Scientist: Trp69 catches my eye first: a broad aromatic side chain on a helix of the GIY-YIG nuclease family protein from Mycolicibacterium. I have that target and a starting minibinder of 87 residues.
Target sequence: MKWEQFTTLEAAAKFAPTSPGVYAIGTVSRLHGLPISTSWAYIGMAKNLRQRIAQHLPNSEFNKMLRAWIHANHAVVEIWTKKLTSADEADALETLMIGELNPIFNTMKRTNLGKKDDNEQS
Starting binder sequence: NSREEDREEFMEDFEEFSEMVKEFIEEVKEAMKTGVPTEEARRLARKYQNLMTMFSAMMAFLRLNFEDEEELERLRRRLERLLRLLQ

In silico complex, binder last:
């Protein structure tokens, strides 16, 4: 299964698979269409990718810094999804990718610690 | 969400971000003193990029959520001072 690109959050919220999987929110710098650098701000996993990605829409996103960042960068933000066969597989890949990339919105602890029993945003 | 809640949330995020920047600076100082393999240099470069993403997010948050231009300017200066440590 391969990574699928969405060039807007709205497109991803409408057309991402309804399957388990992993997704990445970030920017891809391009020169005449050639990717020259990437910056991955957040990695997530879900049992239903489409449903989870829709929660990042402005009216639904609780993380105010992530919401502000997406808003300010809406023209260059991309969402990439990888469909997987199970939530366990998605959880494993998410853990690996967070460890490798240390995306800032996965790393900074928010004062949302009142949700400690929900240790993963997703 | 009151402006006071937004201010408190920003300041908590700023404090955490400030600690991350200070930690990164110490990592860079140690790397410069000892030298590092290519893999560690790439990790530090990625960490720098991630810190710049949060700086961008905080600047965006300040512009979107504060009407008081003087308070915005004070917070912006603190954030920019912190960024200068990354240079």
């Amino acid at each position: 299964m391969k990574w699928e690109q969405f060039t807007t959050l709205e497109a991803a919220a409408k057309f991402a698979p309804t399957s388990p999987g992993v997704y990445a929110i970030g920017t891809v710098s391009r020169l005449h269409g050639l990717p020259i650098s990437t910056s991955w701000a957040y990695i997530g996993m879900a049992k239903n990718l489409r449903q989870r990605i829709a929660q990042h829409l402005p009216n639904s996103e609780f993380n105010k810094m992530l919401r502000a960042w997406i808003h300010a960068n809406h023209a260059v933000v991309e969402i990439w999804t990888k469909k997987l066969t199970s939530a366990d597989e998605a959880d494993a890949l998410e853990t690996l990718m967070i460890g490798e990339l240390n995306p800032i919105f996965n790393t900074m602890k928010r004062t949302n610690l009142g949700k400690k029993d929900d240790n993963e945003q997703s | 969400n009151s402006r006071e809640e937004d201010r408190e949330e920003f300041m908590e995020d700023f404090e955490e971000f400030s600690e991350m920047v200070k930690e990164f600076i110490e990592e860079v100082k140690e790397a410069m003193k000892t030298g590092v393999p290519t893999e560690e240099a790439r990790r530090l470069a990625r960490k720098y990029q991630n810190l710049m993403t949060m700086f961008s997010a905080m600047m965006a948050f300040l512009r979107l959520n504060f009407e008081d231009e003087e308070e915005l300017e004070r917070l912006r200066r603190r954030l920019e001072r912190l960024l200068r440590l990354l240079q």
What surrounds Trp69, and how far can we trust the picture?

Colleague: Met65, Ala68 and His71 share its helix, Ile104 and Phe105 lie on another, and Ser39 to Ala41 form a strand nearby. Lys64 and Arg110 add positive charge. In the starting complex, the binder's helix 2 sets Thr53 and Ala57 against Trp69, while helix 1 turns acids toward Lys64 and Arg110. Structures and binding outcomes alike are computed, not measured, and may be mistaken.

Scientist: Starting on helix 2, true or false: T53I strengthens predicted binding to the target.

Colleague: True; binding is predicted to improve, so this variant becomes the reference. Thr53 hydrogen-bonds to the target's Ser39 and touches Trp69 and Ile104. Ile53 gives up that hydrogen bond but lies against Ser39, Ala41, Trp69 and Ile104. Probably the greasier side chain suits this largely nonpolar patch better.

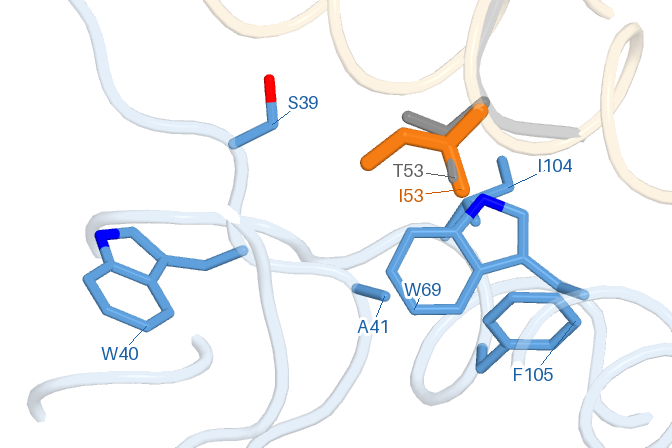
Close-up of T53I with the target's Ser39, Trp40, Ala41, Trp69, Ile104 and Phe105; old side chain gray, new one orange, target blue. In every panel, a dashed line is a polar contact in that particular model; the description keeps to bonds found in a majority of the models.

Scientist: How is predicted binding affected by D13N + F17A + A60N?

Colleague: Negatively; the reference stays. On helix 1, Asn13 keeps Asp13's contact with Met65 but not its negative charge, and position 17 only grazes Met108 with either residue. On helix 2, Ala60 sits against Ala68, whereas Asn60 hydrogen-bonds to His71 and the backbone of Ala68. Those added bonds evidently don't rescue the variant, and the three effects can't be separated.

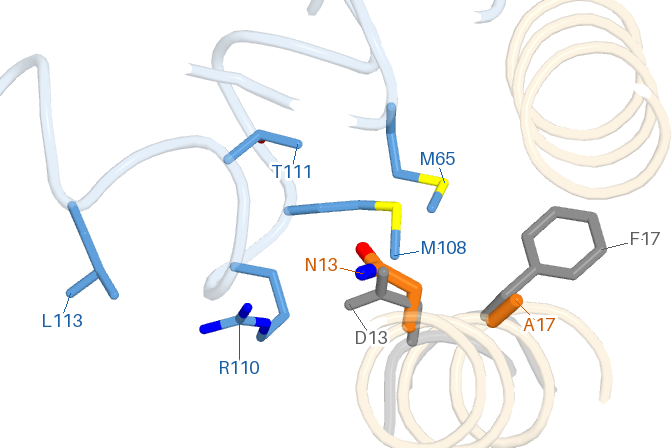
Close-up of D13N and F17A near the target's Met65, Met108, Arg110, Thr111 and Leu113.

Scientist: Would the N65Y variant, changed near the end of helix 2, be expected to bind less well than the reference?

Colleague: No, it is predicted to bind better, and it becomes the new reference. Asn65 has no steady contact with the target. Tyr65 lies along Lys64 and hydrogen-bonds to Arg67. A larger side chain with both an aromatic ring and a hydroxyl plausibly puts an idle position to work.

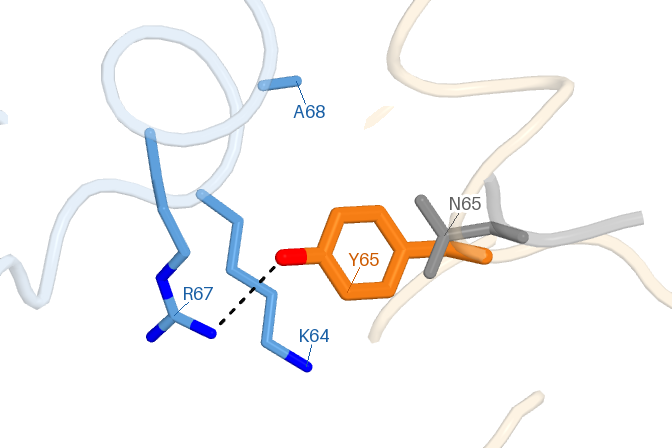
Close-up of N65Y with the target's Lys64, Arg67 and Ala68.

Scientist: With E16Q + M20H + R46Q, is binding predicted to be tightened or loosened?

Colleague: Loosened, by a large margin, so the reference holds. On helix 1, Gln16 still touches Met108 but loses Glu16's hydrogen bond to the backbone of Lys109, and His20 loses Met20's contact with Ile104. On helix 2, Gln46 loses Arg46's hydrogen bond to the backbone of Glu100. Swapping nonpolar Met for polar His beside Ile104 may contribute, but no single replacement can be blamed.

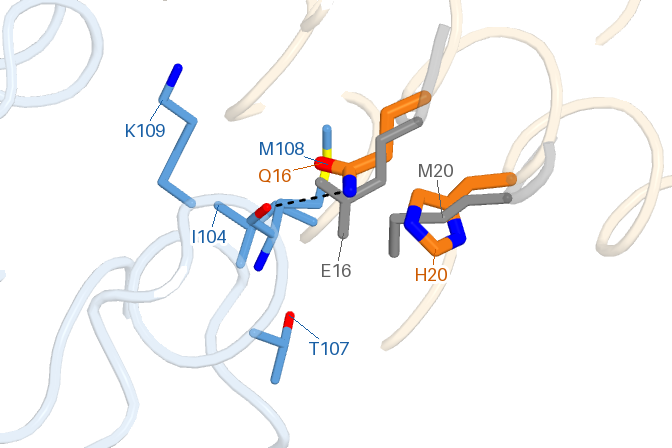
Close-up of E16Q and M20H with the target's Ile104, Thr107, Met108 and Lys109.

Scientist: With the E16M + F17L + A57V variant, does the binder become less sticky toward the target, as far as the predictions can tell?

Colleague: Yes, far less sticky by prediction, and the reference is kept. In the reference, Glu16 reaches Met108 and the backbone of Lys109, Phe17 skims Met108, and Ala57 on helix 2 nestles against Met65 and Trp69. The variant's placement is too uncertain to read new contacts, so the cause stays open.

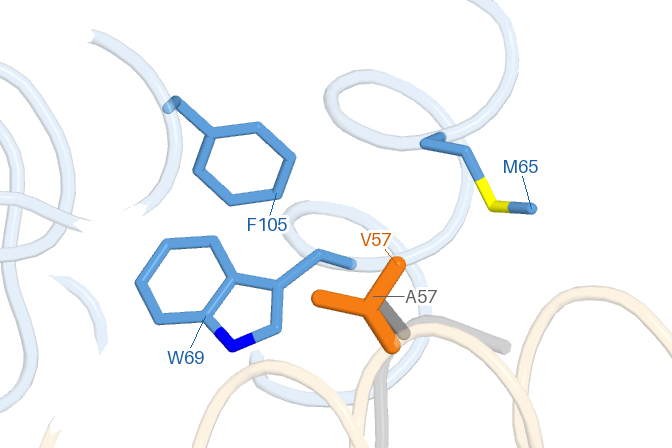
Close-up of A57V with the target's Met65, Trp69 and Phe105.

Scientist: Gain, loss or no change predicted from F10L + R46K + F61E?

Colleague: A large loss; the reference is unchanged. Phe10 on helix 1 only brushes Met65. On helix 2, Arg46 bonds to the backbone of Glu100, and Phe61 covers Lys64 and Met65. The variant again has no dependable placement. A charged Glu61 seems a poor partner for Met65, though the replacements aren't tested separately here.

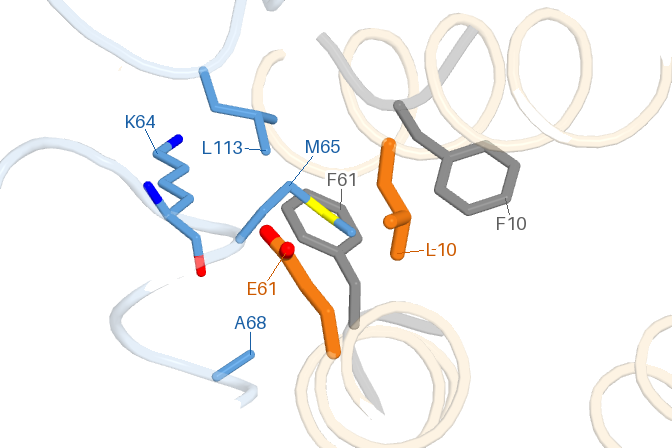
Close-up of F61E and F10L with the target's Lys64, Met65, Ala68 and Leu113.

Scientist: True or false: D6W + E12W + L64V strengthens predicted binding.

Colleague: False; binding is predicted to get much weaker, and the reference remains. On helix 1, Trp6 still touches Lys64 but cannot form Asp6's salt bridge, while Trp12 gains contact with Arg110 where Glu12 had none. On helix 2, the shorter Val64 loses Leu64's contacts with Ala68 and His71. The lost charge pair and lost reach are both plausible causes.

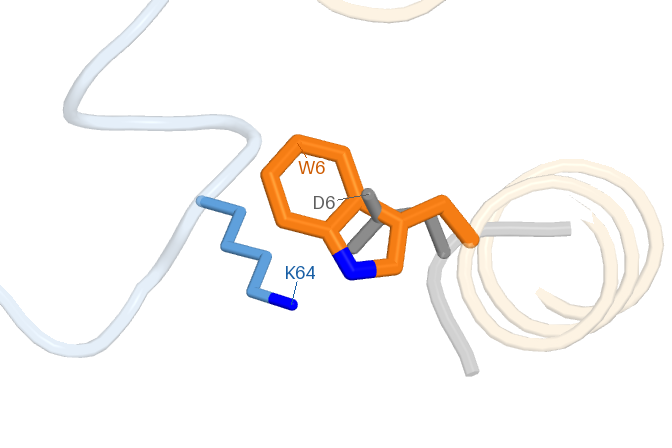
Close-up of D6W with the target's Lys64.

Scientist: How is predicted binding affected by F61Q alone?

Colleague: Negatively, and strongly, so the reference stands. Phe61 lies over Lys64 and Met65; Gln61 keeps Met65, adds Ala68 and loses Lys64. Glu9 gains a salt bridge with Lys64, but contacts from Asn1, Asp13 and Asn50 drop away. With only one replacement, the loss traces to position 61, probably because a polar side chain replaces a large aromatic one beside Met65.

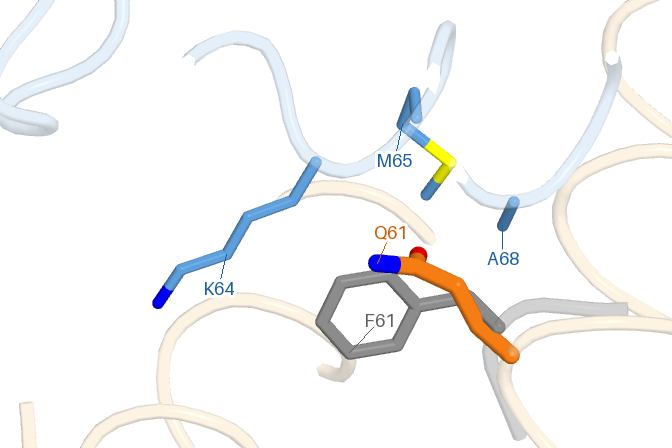
Close-up of F61Q with the target's Lys64, Met65 and Ala68.

Scientist: Would the M20V + F61I + L64M variant be expected to bind less well than the reference?

Colleague: Yes, much less well; it isn't carried forward. Val20 leaves Ile104 and Met108 for Leu113 and Gly114. Ile61 keeps Met65 but not Lys64, and Met64 merely grazes Ala68, losing His71. All three newcomers are nonpolar, so greasiness alone seems insufficient; shape and size probably matter too.

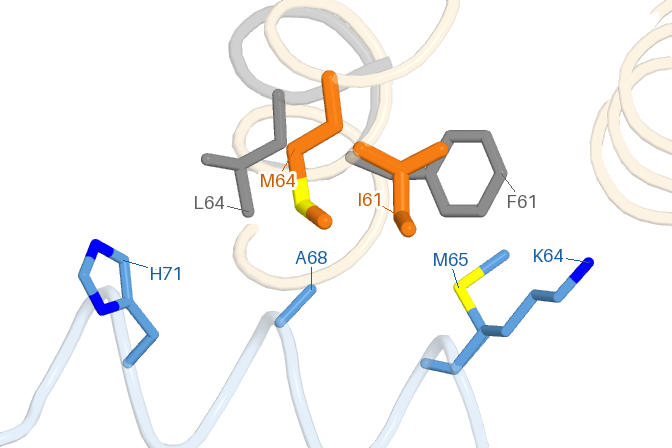
Close-up of F61I and L64M with the target's Lys64, Met65, Ala68 and His71.

Scientist: With N50I, in the middle of helix 2, is binding predicted to be tightened or loosened?

Colleague: Loosened, severely, and the reference stays. Asn50 hydrogen-bonds to the backbone of Leu101 and Asn102. Ile50 touches Asn102 and Ile104, but its hydrocarbon side chain cannot hydrogen-bond. That is the likeliest reason, and here the replacement stands alone.

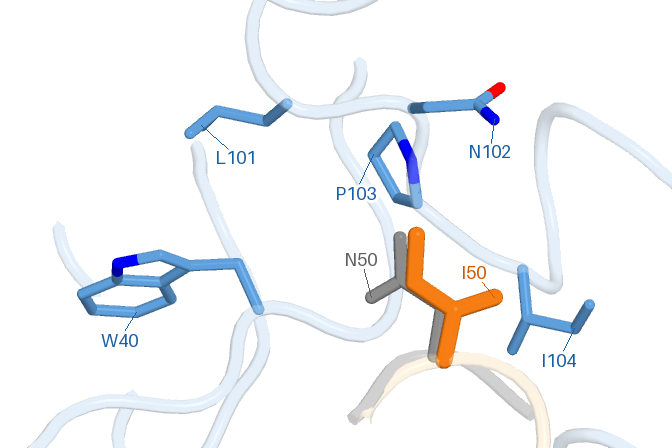
Close-up of N50I with the target's Trp40, Leu101, Asn102, Pro103 and Ile104.

Scientist: Does the E9D variant, on helix 1, make the binder less sticky by prediction?

Colleague: No, about equally sticky, so the reference is retained. Glu9 only skims Lys64 and Met65. Asp9 forms a salt bridge with Arg110, and its own backbone hydrogen-bonds there too. Those contacts look favorable, yet the prediction barely moves, and the contacts don't explain why.

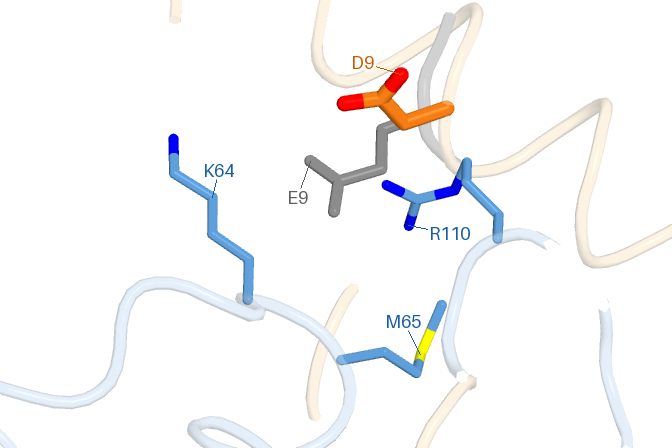
Close-up of E9D with the target's Lys64, Met65 and Arg110.

Scientist: Gain, loss or no change predicted from E12Q + N50Q + M54L?

Colleague: A gain, and this variant becomes the reference. On helix 1, Gln12 meets Arg110, which Glu12 does not steadily touch. On helix 2, Gln50 trades bonds to the backbone of Leu101 and Asn102 for bonds to the backbone of Trp40 and Ile104, and also touches Pro103. Leu54 keeps Ile104 and Met108 but loses Met65 and Phe105. Gln50's longer polar side chain may help, but the credit is shared.

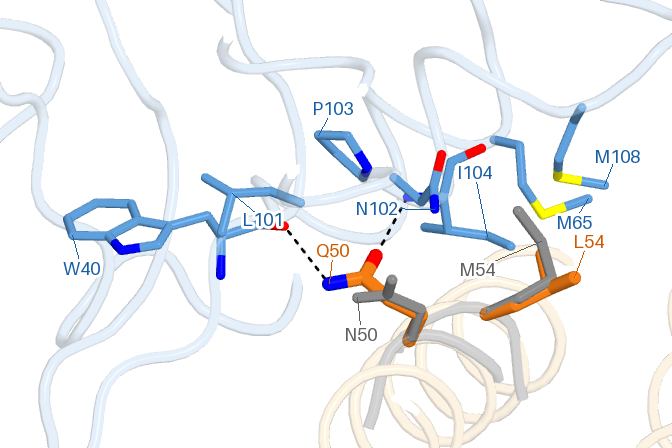
Close-up of N50Q and M54L with the target's Trp40, Met65, Leu101, Asn102, Pro103, Ile104 and Met108.

Scientist: True or false: D13N + L44I + E70A strengthens predicted binding.

Colleague: False; binding is predicted to weaken, and the reference stays. Asn13 still touches Met65 and Met108, but being uncharged it loses Asp13's salt bridge with Arg110. Glu9's salt bridge there goes as well. Positions 44 on helix 2 and 70 on helix 3 have no steady target contact before or after, so the lost charge pairing is the likelier cause, though not an isolated one.

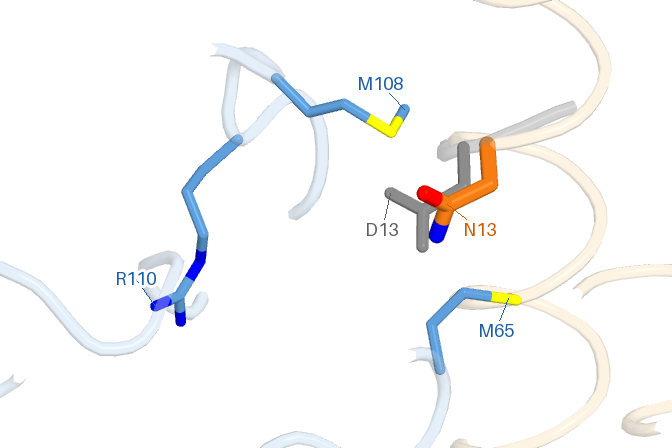
Close-up of D13N with the target's Met65, Met108 and Arg110.

Scientist: How is predicted binding affected by R46Q by itself?

Colleague: It isn't, really; the reference is kept. In this reference Arg46 only grazes Glu100 and Leu101. Gln46 hydrogen-bonds to the backbone of Glu100, a modest exchange at a position that seems to carry little weight here.

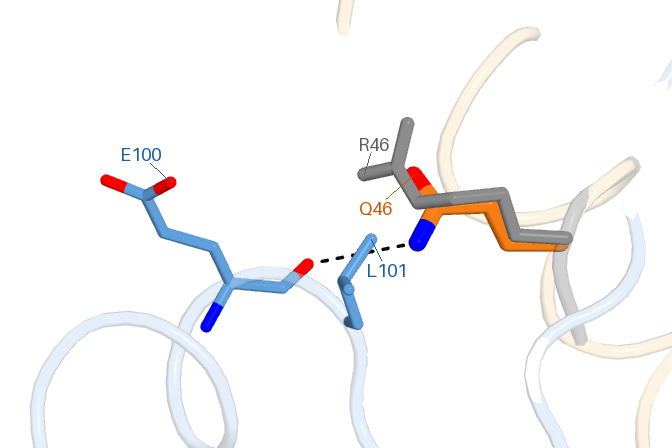
Close-up of R46Q with the target's Glu100 and Leu101.

Scientist: Would the M58L variant, on helix 2, be expected to bind less well than the reference?

Colleague: No, about as well, so the reference doesn't change. Met58 and Leu58 both rest against Met65. They are nonpolar and similar in size, which probably explains the tie.

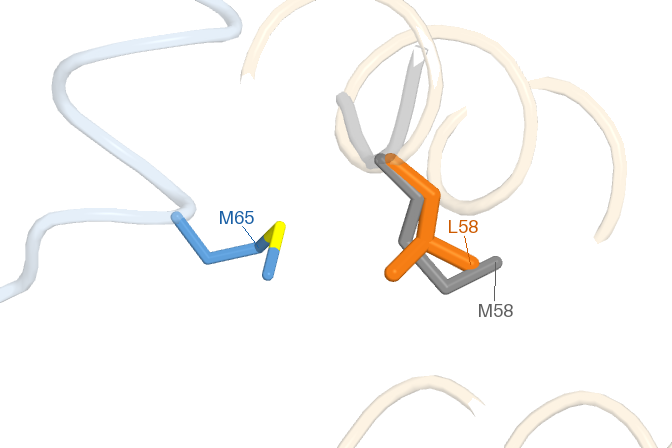
Close-up of M58L with the target's Met65.

Scientist: With E16Q + M20H + Q50N, is binding predicted to be tightened or loosened?

Colleague: Loosened, by a wide margin; the reference holds. Gln16 swaps its bond to the backbone of Lys109 for one to Thr111. His20 loses Ile104 and only grazes Met108. Asn50 bonds to the backbone of Asn102 rather than Trp40 and Ile104. Polar His replacing Met beside Ile104 is again a plausible part of the loss, but the three come together.

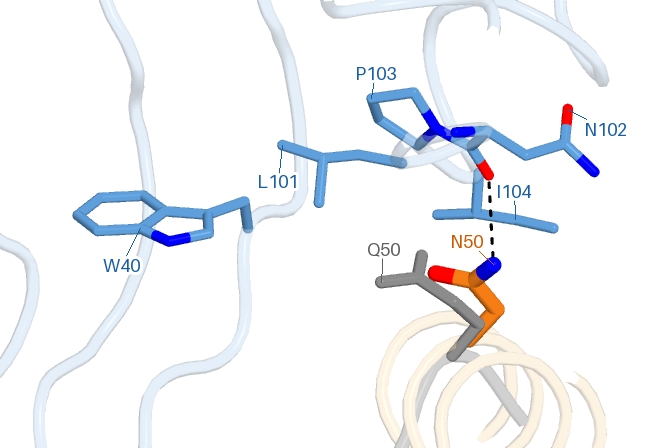
Close-up of Q50N with the target's Trp40, Leu101, Asn102, Pro103 and Ile104.

Scientist: With Q49K, on helix 2, does the binder become less sticky by prediction?

Colleague: No, equally sticky, and the reference stays. Gln49 skims Thr38 and Ser39, while Lys49 hydrogen-bonds to Ser37 and the backbone of Thr38. The extra bonds bring no predicted benefit, and the contacts don't show why.

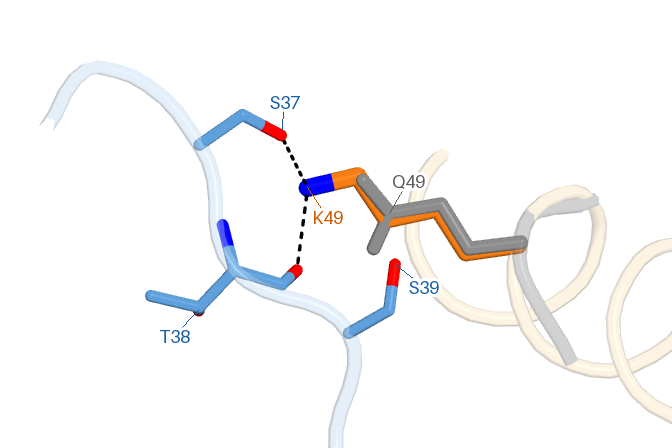
Close-up of Q49K with the target's Ser37, Thr38 and Ser39.

Scientist: Gain, loss or no change predicted from Q12E + D13N + Q50N?

Colleague: A loss, so the reference stays. Glu12 loses Gln12's contact with Arg110, and Asn13 loses Asp13's salt bridge to it. Asn50 again gives up the backbone of Trp40 and Ile104 for that of Asn102. Weaker pairing with Arg110 fits the result, but the replacements' shares are unknown.

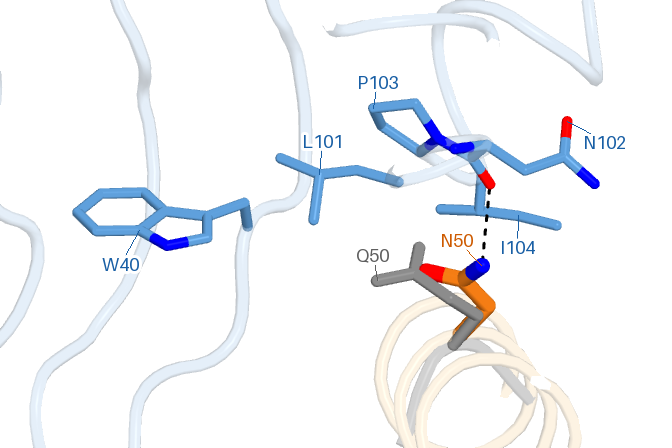
Close-up of Q50N, here tested with Q12E and D13N, with the target's Trp40, Leu101, Asn102, Pro103 and Ile104.

Scientist: Which design is best overall, then?

Colleague: The reference set by E12Q + N50Q + M54L, which also carries T53I and N65Y. It is predicted to bind far better than the starting design.
Best design sequence: NSREEDREEFMQDFEEFSEMVKEFIEEVKEAMKTGVPTEEARRLARKYQQLMILFSAMMAFLRLYFEDEEELERLRRRLERLLRLLQ

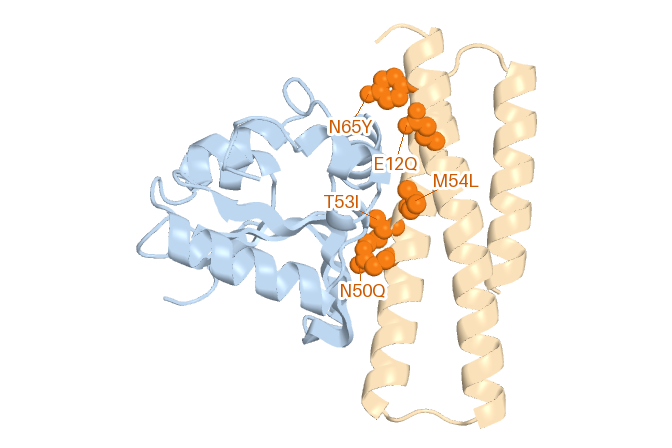
The whole final complex, target pale blue and binder pale orange, with side chains that differ from the start shown as orange spheres.

Scientist: What does this target want from a binder?

Colleague: The predictions favor a nonpolar helix 2 face: Ile53 beside Trp69 and Ile104, with Phe61 over Lys64 and Met65. Phe61 is the firmest lesson there, since Gln alone costs a lot, and variants containing Glu or Ile also fare badly. Leu or Met serves at 58. Leu64 and Ala57 look worth keeping, though their replacements are tested only in groups.

Position 50 needs a polar side chain that can reach the target's backbone: Ile alone does badly, and Gln appears in the best design. Tyr65 adds useful contact with Lys64 and Arg67.

On helix 1, keep acids facing the positive charges: Asp6 toward Lys64 and Asp13 toward Arg110. Every variant with D13N is predicted to be worse, though always alongside other replacements. Glu16 and Met20 deserve the same caution. Positions 9, 46 and 49 tolerate the single replacements tried in their respective references. Above all, avoid trading Phe61 for a polar residue or filling position 50 with a purely greasy one, and don't assume that an extra hydrogen bond will improve the predicted binding.